Sequence changes in an antibody Fv directed at a stress-response A/B barrel protein

The target was a stress-response A/B barrel domain-containing protein from leotiomyceta: MTLVHIVLFKFRSDVTQEHKQKFVSELKTLKSLPSVKNGRLIVGGPSVTDPIERSKGFEISLLSYHENQDALAEYQASDEHHRVTSTYMFPFKEDLVRFDFEVDPEDEYMCAFPISKTA

The starting Fv, with heavy and light chains each numbered sequentially, was: VH: QVQLQQSGPRLVRPSQTLSLTCAISGDSITTGSVYWSWIRQSPSRGLEWLGRTFYDEEWYNDYAVSVKSRITVNPDTSRNQFTLQLNSVTPEDTALYYCARLSIVLGGPATLVFDYWGQGTLVTVSS VL: QSALTQPASVSGSPGQSITISCTGTSSDGERYDFLNWYQQHPDKAPKVLLYEVKPYDSGVSSRFSGSKSGNTASLTISGLQAEDQADYHCSSIATKEPLVFGGGTKLTVL

All structures and binding effects are model predictions and may differ from what experiments would show.

When light Glu97Asp was modeled in CDR-L3, the stability of the complex was about the same. The glutamate had only grazed target Arg83, and the shorter aspartate made no consistent contact, so there was probably little to lose. The starting design was retained.

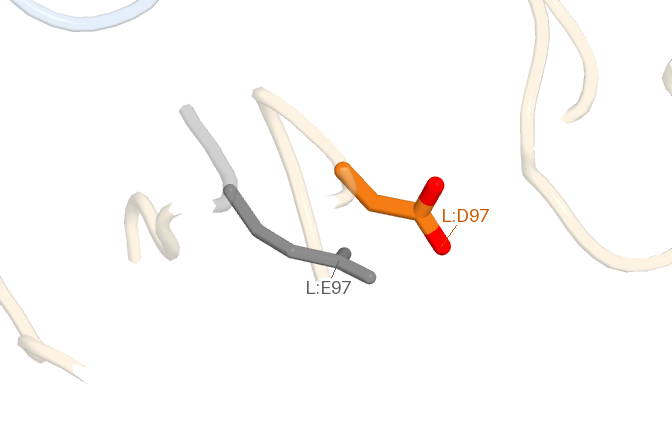
Light Glu97Asp, with the old side chain in gray and the new in orange; target residues, otherwise blue, are too distant to be drawn. These views use one predicted model apiece and draw its polar contacts as dashes; the discussion ignores those that don't recur across predictions.

Given heavy Ile104Pro in CDR-H3, predicted binding rose sharply. Both residues lay against target Pro91 and Phe92, so the contacts alone did not explain the gain. Proline restricts the backbone while offering a nonpolar ring, and it may have held the loop in a shape suited to this hydrophobic patch. This variant became the best design so far.

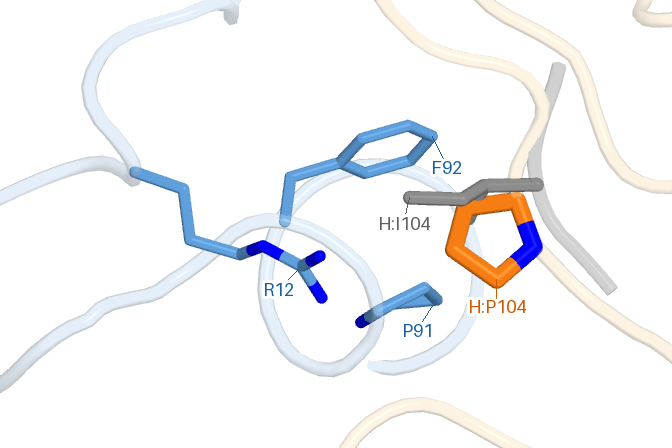
Heavy Ile104Pro with target Arg12, Pro91 and Phe92.

The next variant, heavy Tyr60Trp + light Phe34Trp, was predicted to be a tighter binder than the best design so far. In CDR-H2, heavy Tyr60 had made no lasting contact, whereas tryptophan reached target His82. In CDR-L1, light Trp34 kept the packing against target Thr87, Tyr88 and Phe92 and added His19. Heavy Tyr35 ceased to pack against target Ser86. The larger indole rings plausibly covered more surface, although their contributions were not separated. Both changes were carried forward.

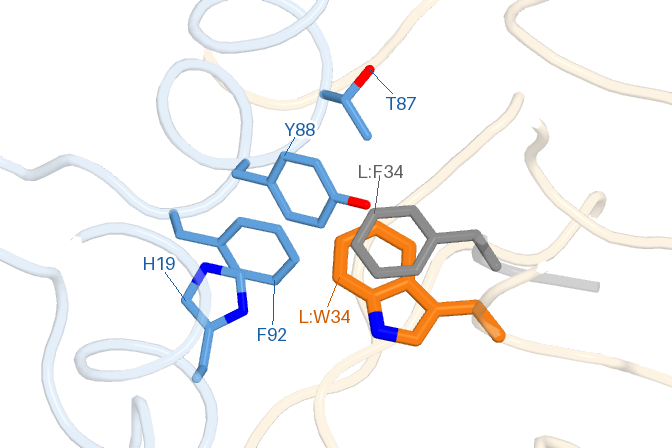
Light Phe34Trp with target His19, Thr87, Tyr88 and Phe92.

Heavy Thr111Ile + light Asp33Ser was strongly unfavorable for predicted binding. Heavy residue 111, in CDR-H3, only brushed target Phe92 in either form. Light Asp33, in CDR-L1, had formed a salt bridge with target Lys22 and a hydrogen bond with target Tyr88, and serine made neither. Also lost were the packing of heavy Leu106 against target Phe92, the main-chain hydrogen bond from heavy Gly107 to target Asp14, and the salt bridge from light Arg31 to target Glu26. Either change could have been responsible, and neither was kept.

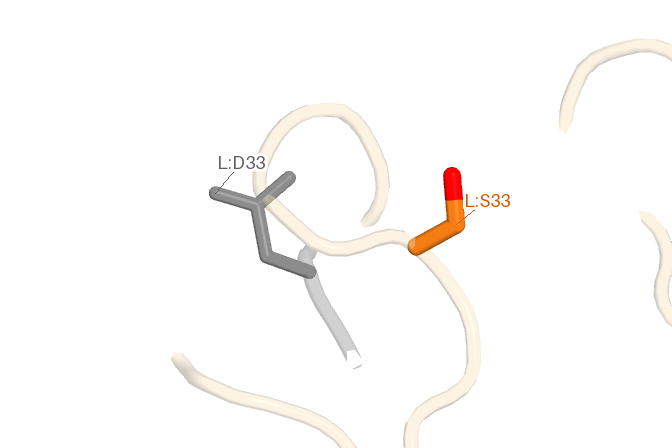
Light Asp33Ser, with the old binder superimposed on the new pose and no target residue near enough to be drawn.

After heavy Tyr55Lys + heavy Pro104Gly, the computed affinity was much lower. Heavy residue 55, in CDR-H2, remained at the fringe of target Phe90, while glycine kept only a trace of the proline's packing against target Pro91 and Phe92. Heavy Glu57 lost its salt bridge with target Arg98, and heavy Trp60 and Gly107 lost their contacts with target His82 and Asp14, respectively. A more flexible CDR-H3 with less nonpolar surface would explain the result, but the lysine may also have contributed. The variant was discarded.

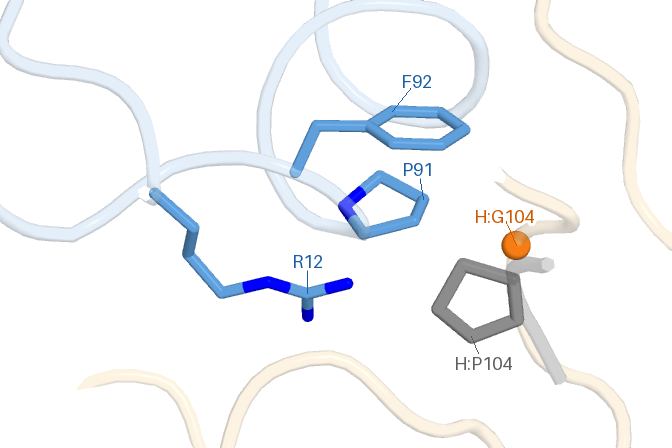
Heavy Pro104Gly with target Arg12, Pro91 and Phe92.

In the heavy Thr111Val variant, modeled recognition of the target was far poorer than in the best design so far. Valine, like threonine, scarcely met target Phe92, yet heavy Trp60, Leu106 and Gly107 lost their respective contacts with target His82, Phe92 and Asp14. New contacts from heavy Tyr35 to target Ser86, and from light Asp33 and Ile93 to target Arg83, did not compensate. Because valine closely matches threonine in shape but lacks its hydroxyl, that polar group may have supported the conformation of CDR-H3. Threonine was retained.

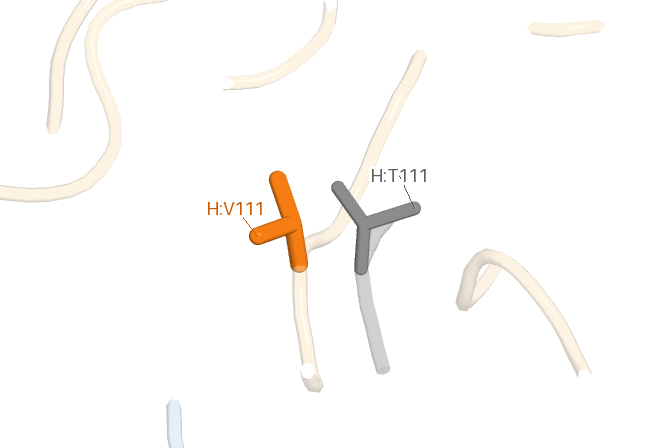
Heavy Thr111Val, with no target residue near enough to be drawn.

When light Asp33Ser was modeled alone, the complex was greatly destabilized. Serine removed a close approach of like charges at target Glu26, but it gave up the salt bridge to target Lys22 and the hydrogen bond to target Tyr88, merely skimming target Arg83 and Tyr88. Heavy Ser33, Trp60 and Gly107 also lost contacts. The carboxylate therefore seemed to help seat the whole Fv, outweighing any local repulsion, and aspartate was kept.

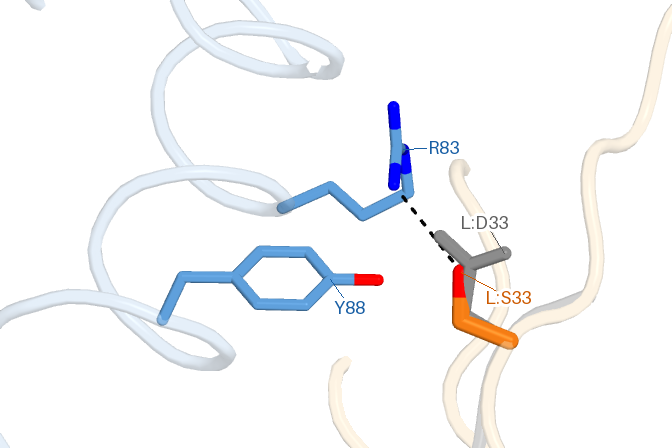
Light Asp33Ser with target Arg83 and Tyr88, the old binder superimposed on the new pose.

With heavy Asp56Leu in CDR-H2, predicted binding dropped steeply. Aspartate had rested against target Phe90 and formed a salt bridge with target Lys93. Leucine packed against both residues but could not pair with the charge, which suggested that nonpolar contact was a poor substitute for the ion pair. The change was not adopted.

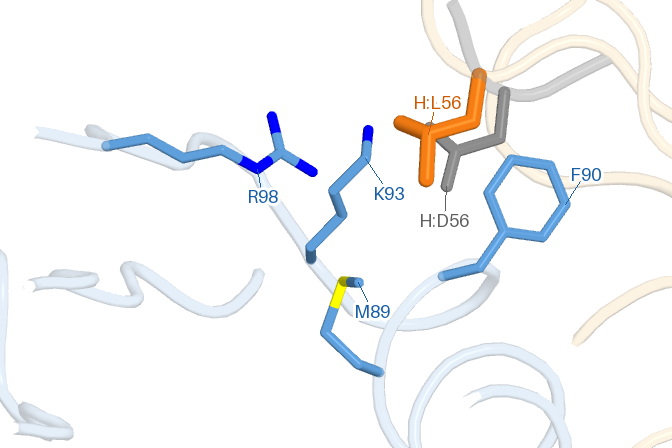
Heavy Asp56Leu with target Met89, Phe90, Lys93 and Arg98.

Heavy Thr111Met + light Ile93Val was evaluated next and was predicted to give a much looser binder than the best design so far. Direct contacts were marginal before and after: heavy residue 111 stayed near target Phe92, and light residue 93, in CDR-L3, shifted from target Thr87 and Tyr88 to Arg83 and Thr87. Heavy Trp60, Leu106 and Gly107 lost the same contacts as with heavy Thr111Val. This was consistent with a nonpolar residue at heavy position 111 disturbing the loop, although an effect of the light change could not be excluded. Both were dropped.

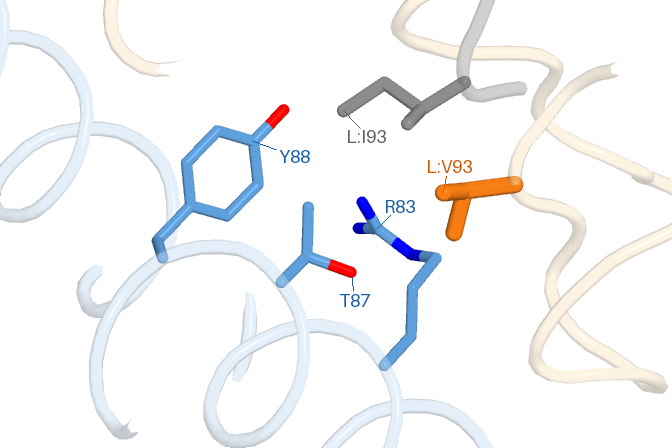
Light Ile93Val with target Arg83, Thr87 and Tyr88.

Heavy Pro104Ile + light Trp34Phe, which restored two starting residues, was unfavorable for computed binding. Isoleucine packed against target Arg12 and Phe92 instead of Pro91 and Phe92, and phenylalanine held none of the tryptophan's contacts. Heavy Leu106 and Ala110 came away from target Phe92 and His19, respectively, while heavy Asn61 and Asp62 gained hydrogen bonds to target His82 and Ser86. Those bonds apparently did not offset the reduced packing around target Phe92. The proline and tryptophan stayed.

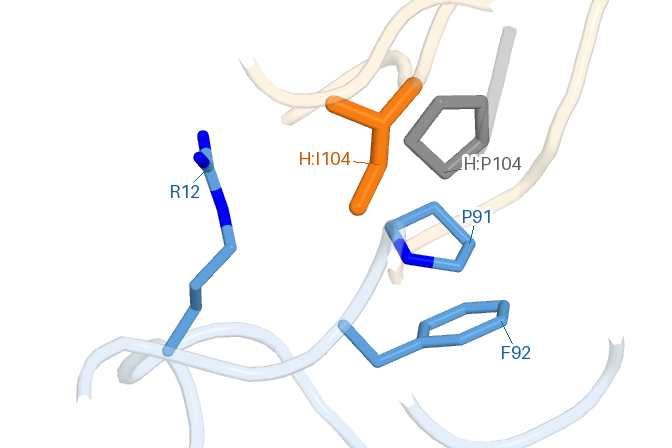
Heavy Pro104Ile with target Arg12, Pro91 and Phe92.

After heavy Tyr35Ile + light Asp33Tyr, the expected affinity was far lower. In CDR-H1, heavy Tyr35 had packed against target Phe90 and Pro91 and hydrogen-bonded to the backbone of target Ser86; isoleucine kept only the Phe90 contact. Light Tyr33 lay against target Lys22 without the former salt bridge or the bond to target Tyr88, and light Arg31 lost its pairing with target Glu26. Loss of the aromatic ring at one site and of the charge at the other may both have mattered. Neither change was carried forward.

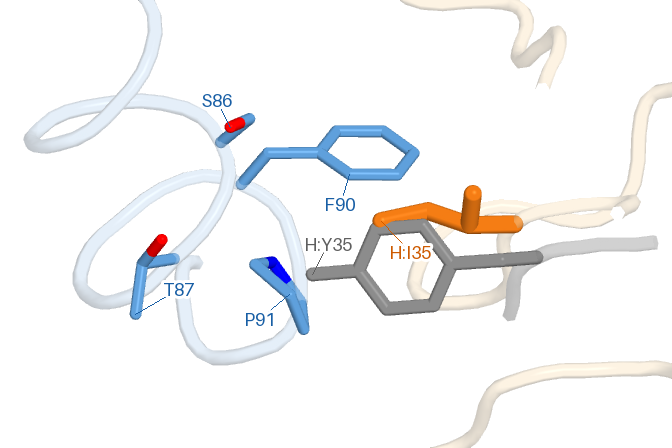
Heavy Tyr35Ile with target Ser86, Thr87, Phe90 and Pro91.

In the heavy Tyr35Phe + heavy Leu106Tyr variant, predicted recognition was improved over the best design so far. Heavy Phe35 gave up the hydrogen bond to target Ser86 but preserved the packing against target Phe90 and Pro91. In CDR-H3, heavy Tyr106 kept the leucine's contacts with target Asp14 and Phe92, extended to target Arg12 and hydrogen-bonded to the backbone of target Pro91. Hydrogen bonds from heavy Ser33 to target Arg12 and from light Asp33 to target Tyr88 disappeared. The tyrosine's reach offered a plausible explanation, but neither change was tested alone. Both were adopted.

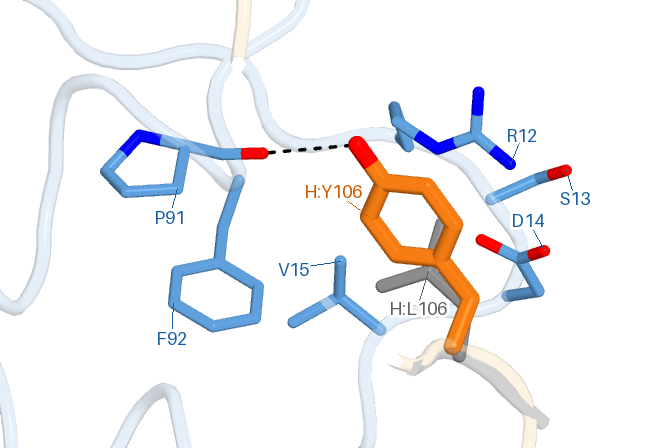
Heavy Leu106Tyr with target Arg12, Ser13, Asp14, Val15, Pro91 and Phe92.

When heavy Arg52Asn + heavy Thr111Asn was modeled, the complex was destabilized. In CDR-H2, heavy Arg52 had hydrogen-bonded to target Ser86, which the shorter asparagine apparently could not reach. Heavy residue 111 still made only glancing contact with target Phe92. Heavy Asp62 lost its packing against target His82, although heavy Phe35 and Phe54 settled against target Ser86 and light Asp33 regained its bond to target Tyr88. The cost could not be assigned to either change, and both were rejected.

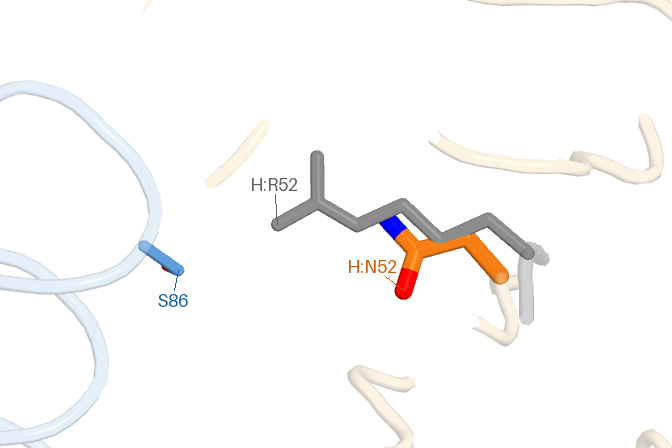
Heavy Arg52Asn with target Ser86.

Given heavy Tyr55Phe, predicted binding stayed about level. Either ring only grazed target Phe90, suggesting that the hydroxyl contributed little at this CDR-H2 position. Tyrosine was retained.

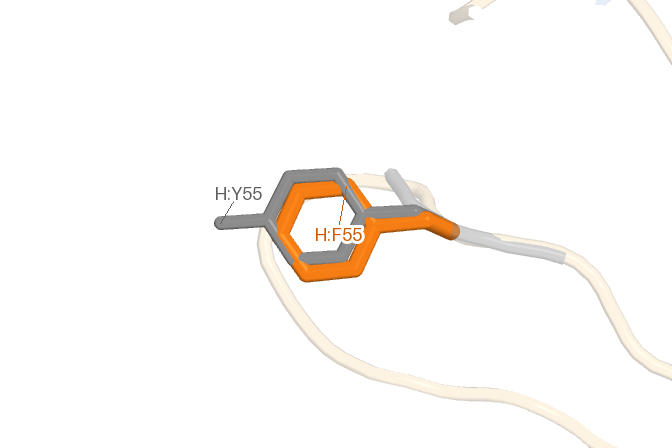
Heavy Tyr55Phe, with no target residue near enough to be drawn.

The best design overall carried heavy Tyr35Phe + heavy Tyr60Trp + heavy Ile104Pro + heavy Leu106Tyr + light Phe34Trp. It was predicted to bind far better than the starting design, and its interface was modeled with confidence.

Its sequence was: VH: QVQLQQSGPRLVRPSQTLSLTCAISGDSITTGSVFWSWIRQSPSRGLEWLGRTFYDEEWWNDYAVSVKSRITVNPDTSRNQFTLQLNSVTPEDTALYYCARLSPVYGGPATLVFDYWGQGTLVTVSS VL: QSALTQPASVSGSPGQSITISCTGTSSDGERYDWLNWYQQHPDKAPKVLLYEVKPYDSGVSSRFSGSKSGNTASLTISGLQAEDQADYHCSSIATKEPLVFGGGTKLTVL

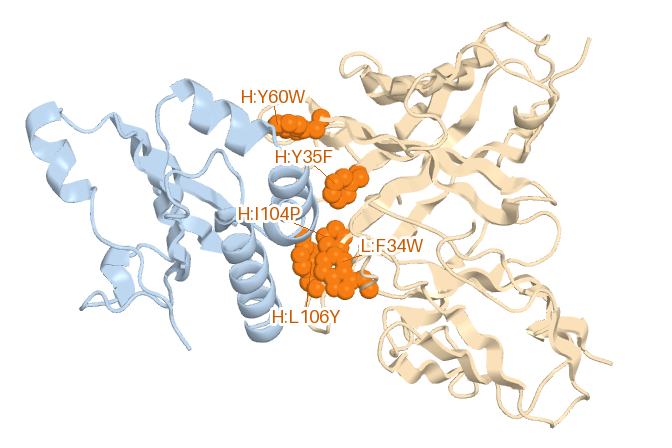
The final complex, with the target in pale blue, the binder in pale orange and side chains that differ from the start as orange spheres.

Overall, the predictions favored a binder that surrounded target Phe90, Pro91 and Phe92 with rings. Proline at heavy 104 gave the clearest gain. Changes tested in pairs supported an aromatic residue at heavy 35, tyrosine at heavy 106 and tryptophan at light 34, with another tryptophan at heavy 60 against target His82. Around this core, the models preferred aspartate at heavy 56 opposite target Lys93 and, less certainly, arginine at heavy 52 to reach target Ser86. They also favored aspartate at light 33, although its contacts were not evident in the final model, and threonine at heavy 111, probably for loop shape. Conservative changes at light 97 and heavy 55 were tolerated. The predictions argued against removing the charge at heavy 56 or light 33, placing a nonpolar side chain at heavy 111, or giving up the proline at heavy 104.